# Tuning an antibody Fv against a bacterial metal-binding protein

The target is a bacterial metal-binding protein, or possibly one domain of it.

Target sequence: MNVESIEIHGHEVLEMMVASGEQYSTASLETAIHNQFGANARFYICSGGGMTAAQLIETLWAKGKFMGTEDAFVFDTGKRCNH

The binding site spans helices, strands and loops, and mixes histidines and lysines with a stretch of small residues. The binder is a 232-residue antibody Fv.

Starting design: VH: EVQLVQSGAEVKKPGSSVKVSCKASGGSIRRSYYSWVRQAPGQGLEWMGGIFPLEGELNYAQKFQGRVTITADESTSTAYMELSSLRSEDTAVYYCAREDAFDLEPSPSWGQGTLVTVSS VL: NFMLTQPHSVSESPGKTVTISCTRSSGSIEFVLVYWYQQRPGSAPTTVIYRNSKRASGVPDRFSGSIDSSSNSASLTISGLKTEDEADYYCQSSDLDTDVGVFGGGTKLTVL

In silico complex, binder last:
Amino acid sequence: MNVESIEIHGHEVLEMMVASGEQYSTASLETAIHNQFGANARFYICSGGGMTAAQLIETLWAKGKFMGTEDAFVFDTGKRCNH
Amino acid sequence: EVQLVQSGAEVKKPGSSVKVSCKASGGSIRRSYYSWVRQAPGQGLEWMGGIFPLEGELNYAQKFQGRVTITADESTSTAYMELSSLRSEDTAVYYCAREDAFDLEPSPSWGQGTLVTVSS
Amino acid sequence: NFMLTQPHSVSESPGKTVTISCTRSSGSIEFVLVYWYQQRPGSAPTTVIYRNSKRASGVPDRFSGSIDSSSNSASLTISGLKTEDEADYYCQSSDLDTDVGVFGGGTKLTVL
């Protein structure tokens, strides 16, 4: 039996960011993702999949999910539907 | 297994609007991707737009931009698609489709379709 | 801005294997998700394959989906072909930049 990659929806990263209350750099977010989900995890969103943590972060930036600078950013909660 | 039930067939005049509903029998509408797809008589499937309420994502095909509005109502577990300024070429079966974003409900599903006929 | 090209029709005998291609006209298929739908005459589509290779609930394991980066295409493979597999098949993926969905033109499968 082969070890299978864990596929995780990119929203779980956004929830992790909200729960921590921290600002992130690209490097610190990548480290936090690896710590939470494992270095071998792969990520998907509506349009894409099979992404590493670094690819996911870049994609979420391009889609406007973050607010701040590359050295100090948070999830832009204006991109989150309220309950 | 989540089932999608759409509103009934409609006959519309050119220039009017139609709003089609898509009610889910379970699962979280917030947590799901919903897509609206239409099929004109004898034609293939055409993607119109989609919504992912949890992240506030809303996307429309360029062809329908300005005429289509897609919404979701969590309290009723219902997604909606409204198409305005109807023309005869908008005559089609309109489908909703759903996928659980987190694979907790693994059977992506389609509604039964809603025939919208646009004629004078 | 891309197209998904499928053959207009394919045919094969019962018990054999058929492969339906879905070729992306621009941009890499490698990191996009591809879906496959089956539509029998007069019926709503049903999902066969989601997220490249996952079978929807109730879909027999003789249906499989795959991605070929070198030809920039996706494939739906149906082995042990049965007469009830006769249907139209559509692939679908999204523009990674805009999230706009695109369907292929559809393939009519005939089981002779």
């Amino acid at each position: 039996m082969n070890v299978e990659s864990i596929e995780i929806h990119g929203h779980e990263v956004l929830e992790m960011m909200v729960a921590s209350g921290e600002q992130y750099s690209t490097a610190s977010l990548e480290t936090a993702i690896h710590n939470q989900f494992g270095a071998n995890a792969r990520f998907y969103i509506c349009s894409g999949g099979g992404m590493t943590a670094a690819q996911l972060i870049e994609t979420l930036w391009a889609k406007g999910k973050f607010m701040g600078t590359e050295d100090a950013f948070v999830f832009d909660t204006g991109k989150r539907c309220n309950h | 297994e989540v089932q999608l039930v759409q509103s009934g067939a409609e006959v519309k005049k050119p220039g009017s609007s139609v709003k089609v509903s898509c009610k889910a029998s379970g699962g979280s509408i917030r947590r799901s991707y919903y897509s609206w797809v239409r099929q004109a008589p004898g034609q293939g499937l055409e993607w119109m737009g989609g919504i992912f309420p949890l992240e506030g994502e809303l996307n429309y095909a360029q062809k329908f931009q300005g005429r289509v509005t897609i919404t979701a109502d969590e309290s009723t577990s219902t997604a909606y698609m409204e198409l305005s300024s109807l023309r005869s070429e908008d005559t089609a079966v309109y489908y909703c489709a759903r996928e659980d974003a987190f694979d907790l409900e693994p059977s992506p599903s389609w509604g039964q379709g809603t025939l919208v006929t646009v004629s004078s | 801005n891309f197209m998904l090209t499928q053959p207009h029709s394919v045919s094969e005998s019962p018990g054999k294997t058929v492969t339906i291609s879905c070729t992306r006209s621009s941009g890499s298929i490698e990191f996009v998700l591809v879906y496959w739908y089956q539509q029998r005459p007069g019926s709503a589509p049903t999902t066969v394959i989601y997220r490249n290779s996952k079978r929807a609930s109730g879909v027999p394991d003789r249906f499989s989906g795959s991605i070929d980066s070198s030809s920039n295409s996706a494939s739906l493979t149906i082995s042990g072909l049965k007469t009830e597999d006769e249907a139209d098949y559509y692939c679908q993926s999204s523009d990674l930049d805009t999230d706009v969905g695109v369907f292929g033109g559809g393939t009519k499968l005939t089981v002779l």

Numbering runs sequentially along each chain, rather than by an antibody scheme. Binder positions are marked VH or VL, and other numbered residues belong to the target. At the start, the VH loops mainly face target His9, His11 and Lys65, while the VL loops cover Tyr44, Ser47 to Gly49, and Lys63.

All structures and binding outcomes here are computed, and none has been measured.

## 1. VH and VL as they start, with VL Leu96→Ile

Does VL Leu96→Ile tend to improve or spoil binding to the target?

Prediction: It tends to spoil it, so the starting design remains the current lead.

In CDR-L3, the leucine rests against target Ser47 and makes a backbone hydrogen bond to Lys63. Isoleucine branches closer to the backbone and may fit less easily, but the mutant cannot be placed reliably on the target, so the cause is uncertain.

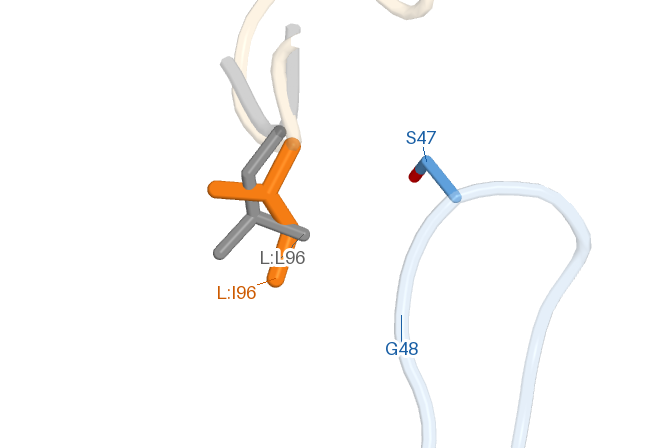
VL Leu96→Ile, with the old side chain in gray, the new one in orange, and target Ser47 and Gly48 in blue. Each close-up shows one of several predicted models, with close polar atoms joined by dashes; the discussion ignores those that don't recur across predictions.

## 2. VH Gly56→Glu

Does VH Gly56→Glu leave binding intact?

Prediction: No, it impairs binding, and the glycine stays.

This CDR-H2 glycine only grazes target Lys79 and Cys81. The mutant has no dependable modelled pose. The loop may need glycine's small size or backbone freedom more than it could use a negative charge near the lysine.

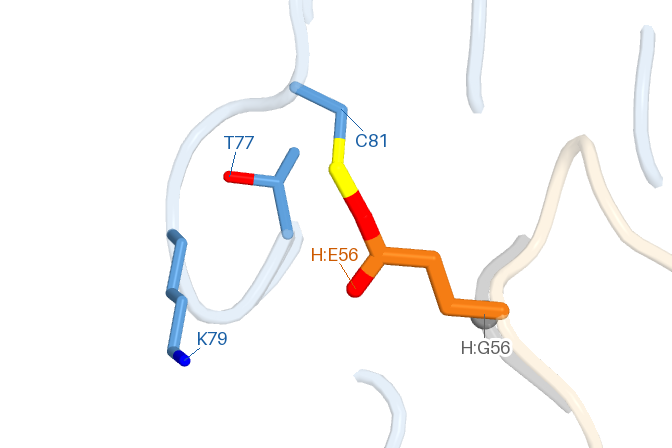
VH Gly56→Glu beside target Thr77, Lys79 and Cys81.

## 3. VH Ala101→Gln

Would VH Ala101→Gln hurt the binder's grip on the target?

Prediction: No, it would improve it, and this mutant becomes the current lead.

The CDR-H3 alanine offers only a backbone hydrogen bond to target Tyr44. Glutamine keeps that bond, lies against His9 and Cys46, and hydrogen-bonds to His9. Its reach and polar amide seem well matched to the histidine.

Other contacts adjust. VH Phe52 meets Cys46 and VH Glu57 forms a salt bridge with Lys63, while VH Tyr33 loses its hydrogen bonds to His9 and the Cys46 backbone, and VL Ser94 leaves Ser47.

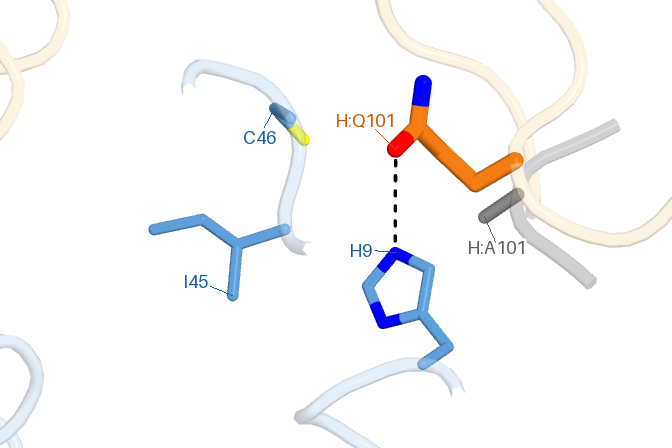
VH Ala101→Gln with target His9, Ile45 and Cys46.

## 4. VH Glu55→Tyr

Does the VH Glu55→Tyr mutant bind the target more tightly than the current lead?

Prediction: No; binding is much weaker, and the change is dropped.

In CDR-H2, the glutamate hydrogen-bonds to target His11, touches His11 and Leu14, and holds Lys65 through a salt bridge and a backbone hydrogen bond. Tyrosine removes the charge and adds a bulky ring. Either could matter, but there is no trustworthy pose to show which contacts survive.

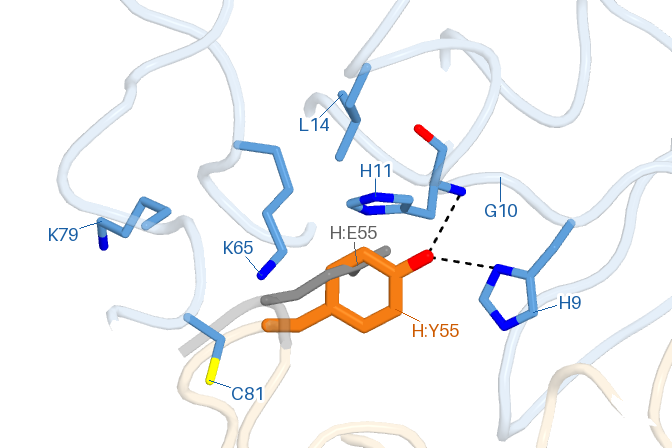
VH Glu55→Tyr among target residues including His11, Leu14 and Lys65.

## 5. VH Phe52→Tyr

Is VH Phe52→Tyr likely to improve binding or spoil it?

Prediction: It is likely to spoil it, so phenylalanine is kept.

This CDR-H2 ring sits against target His9 and Cys46, whereas tyrosine retains only Cys46. The added hydroxyl may be hard to accommodate, shifting the ring away from the histidine.

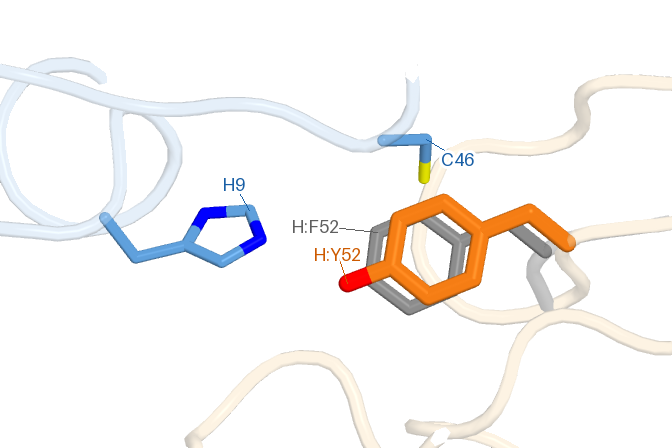
VH Phe52→Tyr next to target His9 and Cys46.

## 6. VL Asp97→Val

Does VL Asp97→Val leave binding intact?

Prediction: Yes, and it improves it. The change joins VH Gln101 in the current lead.

The CDR-L3 aspartate touches Ala62 on a target helix. Valine packs against both Ala62 and Lys63 and adds a backbone hydrogen bond to Lys63. A nonpolar side chain plausibly suits the alanine's methyl group and the lysine's hydrocarbon stem.

Elsewhere, VH Leu54 gains a main-chain hydrogen bond with Cys81, while Lys65 loses its backbone hydrogen bond from VH Glu55 and its packing with VH Glu57.

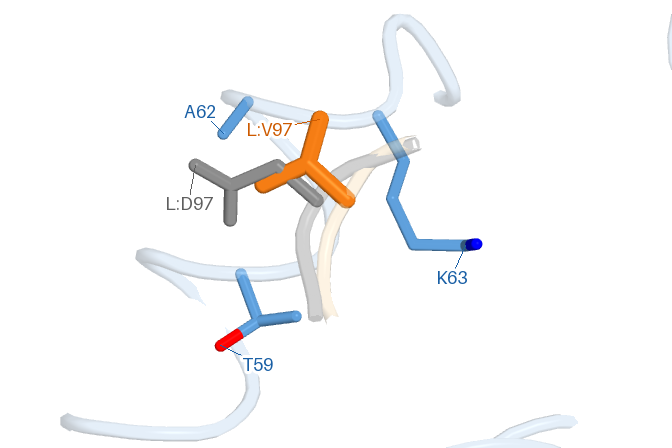
VL Asp97→Val with target Thr59, Ala62 and Lys63.

## 7. VH Gln101→Phe

Would VH Gln101→Phe hurt the binder's grip?

Prediction: Yes, it would weaken binding greatly, and glutamine stays.

Phenylalanine lies against target His9, Tyr44 and Cys46 and preserves the backbone bond to Tyr44, but cannot replace the amide's hydrogen bond to His9. VH Ile51 also picks up His83, while VH Leu54 loses its bond with Cys81. Extra packing appears to be a poor trade for these polar contacts.

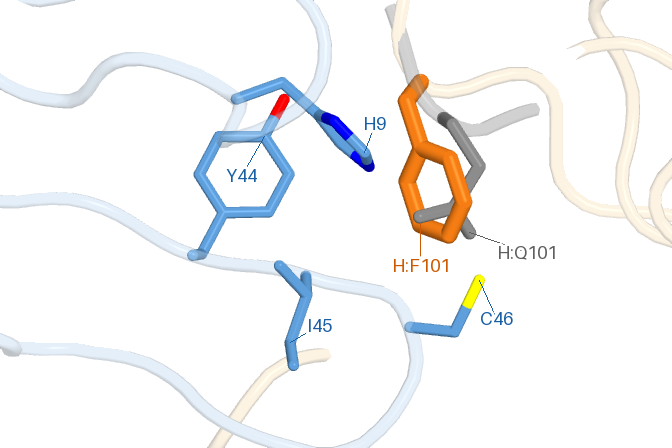
VH Gln101→Phe with target His9, Tyr44, Ile45 and Cys46.

## 8. VL Arg51→Asn

Does the VL Arg51→Asn mutant bind more tightly than the current lead?

Prediction: No; binding is weaker, so arginine is retained.

This CDR-L2 arginine leans on target Tyr44, and its flat, charged tip is a natural partner for an aromatic ring. Asparagine makes no lasting contact with the target, probably because it is too short.

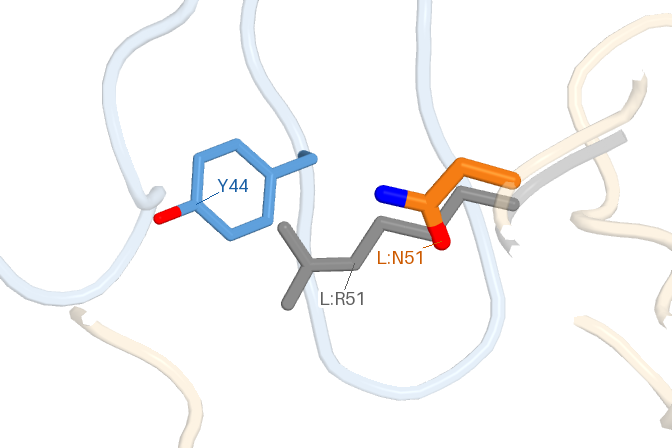
VL Arg51→Asn near target Tyr44.

## 9. VL Tyr35→Phe

Does VL Tyr35→Phe tend to improve or spoil binding?

Prediction: It seems to do neither, and the current lead stands.

The CDR-L1 tyrosine just brushes target Cys46, and phenylalanine has no consistent contact. VH Glu55 regains its backbone bond to Lys65 without evident benefit. The hydroxyl seems to contribute little to the interface.

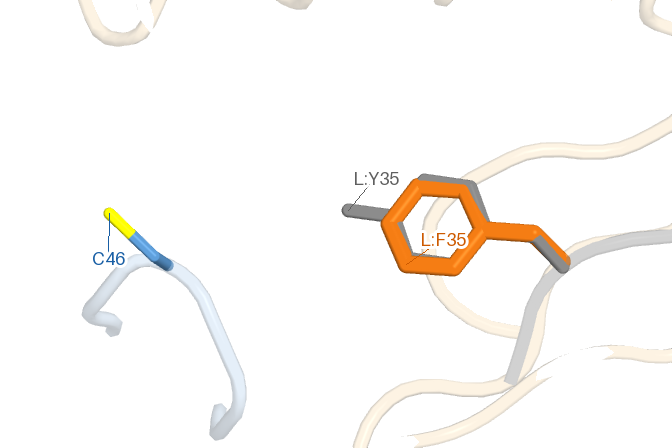
VL Tyr35→Phe near target Cys46.

## 10. VH Pro53→Leu

Does VH Pro53→Leu leave binding intact?

Prediction: Yes, essentially untouched. The change is not carried forward.

Proline in CDR-H2 skims target Cys81, and leucine skims Arg80 instead. Neither engages the target closely, which may explain why such different side chains perform alike.

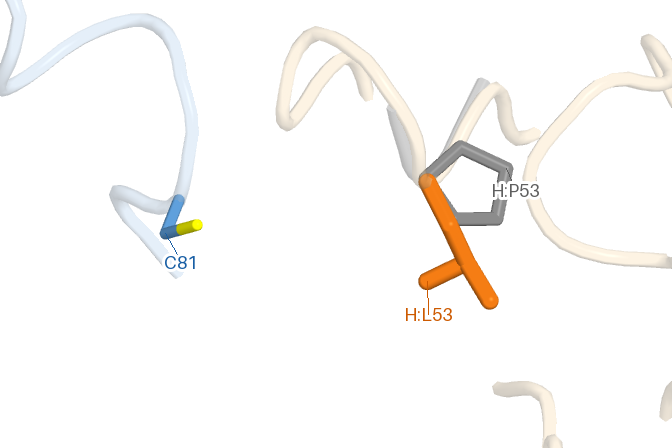
VH Pro53→Leu beside target Cys81.

## 11. VL Arg51→Pro

Would VL Arg51→Pro loosen the binder's hold on the target?

Prediction: Yes, it would weaken binding sharply, and the change is discarded.

Like asparagine, proline gives up the contact with target Tyr44. That shared loss does not explain the larger penalty. Proline also restricts the backbone and lacks an amide hydrogen, so it may distort CDR-L2.

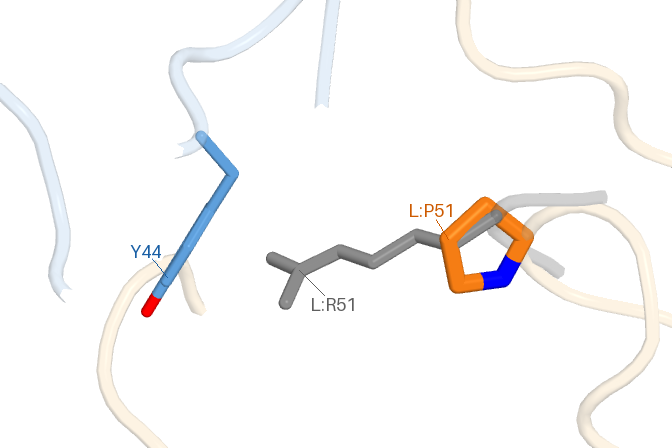
VL Arg51→Pro with target Tyr44.

## 12. VH Gln101→Trp

Does the VH Gln101→Trp mutant hold the target more tightly than the current lead?

Prediction: No; binding is far weaker, so glutamine remains.

Tryptophan spreads over target His9, Tyr44, Ile45 and Cys46 and keeps the backbone bond to Tyr44. However, the hydrogen bond to His9 disappears, and VH Phe52 loses its contact there too. A salt bridge from VL Lys54 to Glu7 and packing of VL Ser94 against Ser47 do not compensate. As with phenylalanine, a large ring seems unable to stand in for a slim hydrogen-bonding partner.

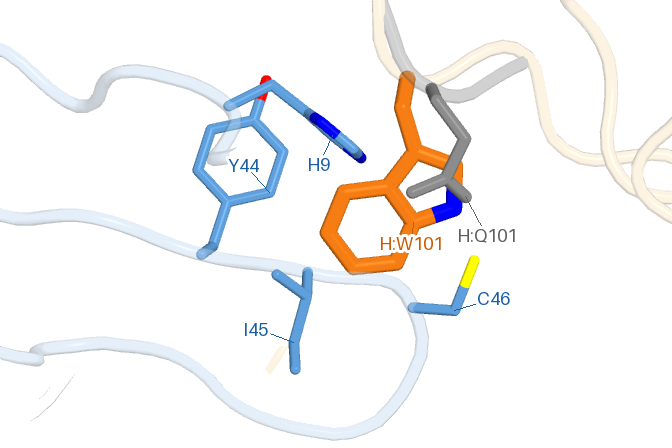
VH Gln101→Trp with target His9, Tyr44, Ile45 and Cys46.

## 13. VL Arg51→Phe

Is VL Arg51→Phe likely to improve or spoil binding?

Prediction: It is likely to spoil it, and arginine stays.

Phenylalanine still lies against target Tyr44, so contact alone does not account for the result. Arginine's positive charge, absent from asparagine and proline as well, may add an attraction to the tyrosine ring.

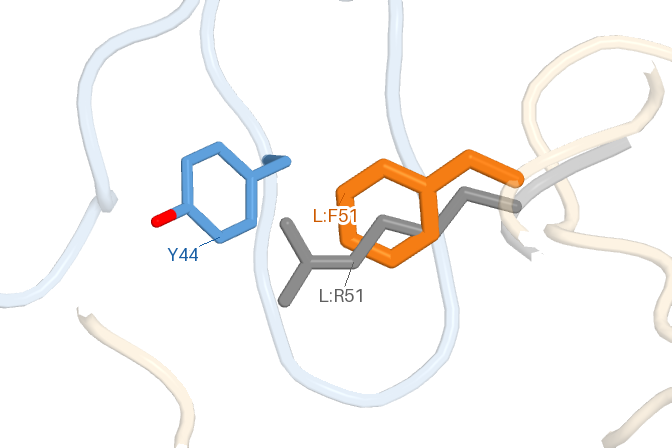
VL Arg51→Phe beside target Tyr44.

## 14. VH Glu55→Leu

Does VH Glu55→Leu leave binding intact?

Prediction: No, it impairs binding, and glutamate is kept.

Leucine still touches target His11 and makes a backbone hydrogen bond to Lys65, but loses the hydrogen bond to His11 and the salt bridge with Lys65. Together with the tyrosine mutant, this suggests that the carboxylate matters. Leucine's smaller size may be why it costs less than tyrosine.

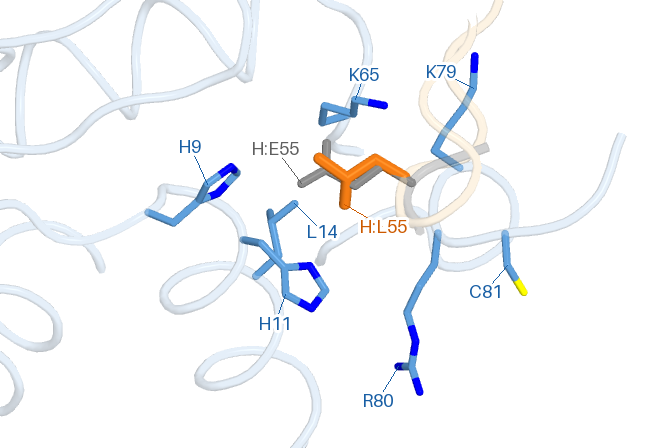
VH Glu55→Leu among target residues including His11, Leu14 and Lys65.

## 15. VL Leu33→Phe

Would VL Leu33→Phe hurt the binder's grip on the target?

Prediction: No, it would improve it. The change enters the current lead alongside VH Gln101 and VL Val97.

The CDR-L1 leucine covers target Ser47, Gly48 and Gly49 and shares a main-chain hydrogen bond with Ser47. Phenylalanine preserves all of this and also reaches Tyr44. A flat ring probably suits the backbone left exposed by the glycines while offering the tyrosine an aromatic neighbor.

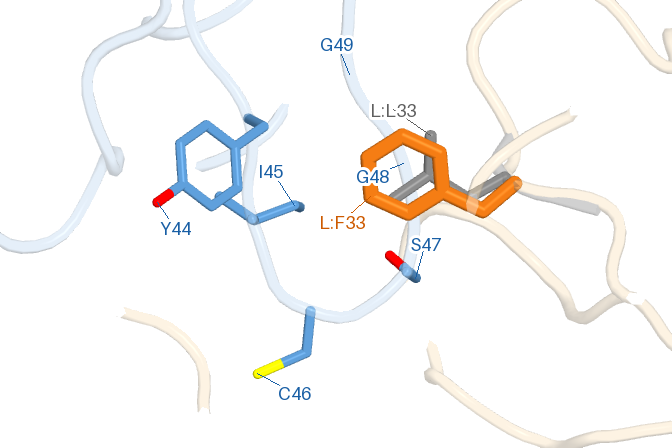
VL Leu33→Phe along the target stretch from Tyr44 to Gly49.

## 16. VL Leu96→Pro

Does the VL Leu96→Pro mutant bind more tightly than the current lead?

Prediction: No; binding is weaker, so leucine stays.

In the current lead, this leucine nestles against target Ser47 and Thr59 and makes a backbone hydrogen bond to Ser47. Proline loses that bond and only brushes Ser47, Thr59 and Lys63. Its short reach and constrained backbone may both contribute.

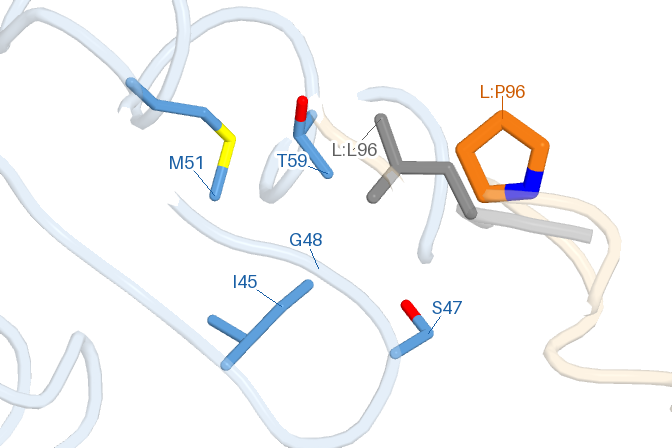
VL Leu96→Pro with target residues including Ser47, Met51 and Thr59.

## 17. VL Val97→Thr

Does VL Val97→Thr tend to improve or spoil binding?

Prediction: It seems to do neither, and valine is retained.

Threonine has nearly the same shape as valine and still packs against target Ala62 and Lys63, although the backbone hydrogen bond to Lys63 is gone. Valine's advantage over aspartate therefore probably owes more to packing, or to removing the charge, than to that bond.

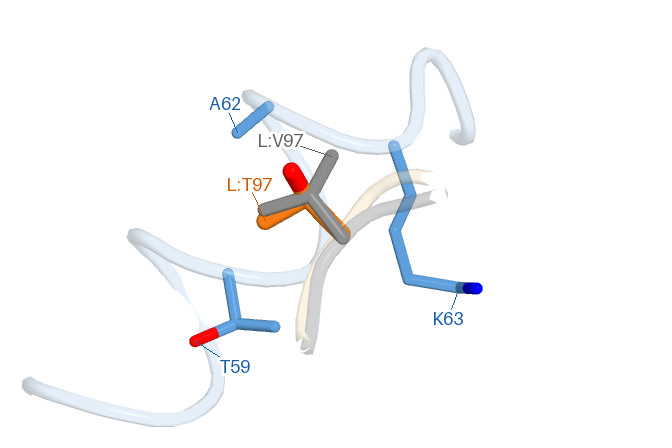
VL Val97→Thr with target Thr59, Ala62 and Lys63.

## The final design

The best design overall combines VH Ala101→Gln, VL Asp97→Val and VL Leu33→Phe. It is predicted to bind far better than the start, and its interface is modelled with confidence.

Final sequence: VH: EVQLVQSGAEVKKPGSSVKVSCKASGGSIRRSYYSWVRQAPGQGLEWMGGIFPLEGELNYAQKFQGRVTITADESTSTAYMELSSLRSEDTAVYYCAREDQFDLEPSPSWGQGTLVTVSS VL: NFMLTQPHSVSESPGKTVTISCTRSSGSIEFVFVYWYQQRPGSAPTTVIYRNSKRASGVPDRFSGSIDSSSNSASLTISGLKTEDEADYYCQSSDLVTDVGVFGGGTKLTVL

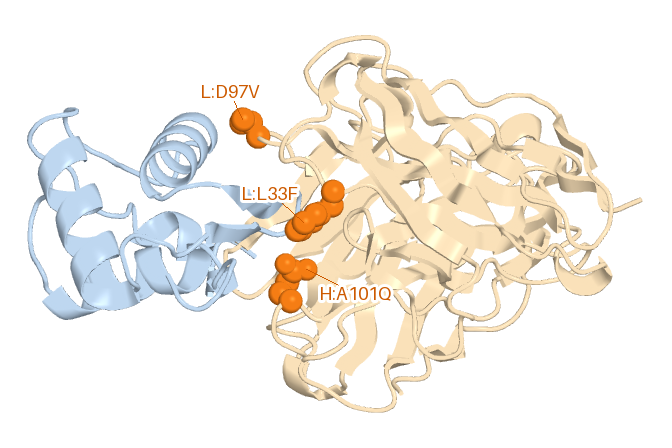
The whole final complex, with the target in pale blue, the binder in pale orange, and the side chains that differ from the start as orange spheres.

## What this target wants from a binder

On the VH side, the predictions favor specific polar partners for the target's histidines. VH Gln101 hydrogen-bonds to His9, with VH Phe52 packed against the same residue, and acidic VH Glu55 engages both His11 and Lys65. VH Glu57 and VL Asp99 add modelled salt bridges to the site's lysines, though no mutant tests them.

On the VL side, the predictions favor close packing: phenylalanine at VL 33 over Tyr44 and Ser47 to Gly49, arginine at VL 51 against Tyr44, and leucine at VL 96 against Ser47 and Thr59. A compact, uncharged valine or threonine at VL 97 suits Ala62 and Lys63. VL 35 and VH 53 hardly meet the target, and each tolerates the one change tried.

The predictions argue against large aromatic rings at VH 101, losing the carboxylate at VH 55, adding a hydroxyl at VH 52, and putting glutamate in place of VH Gly56. They also disfavor isoleucine or proline at VL 96 and each uncharged replacement tried at VL 51, proline most of all.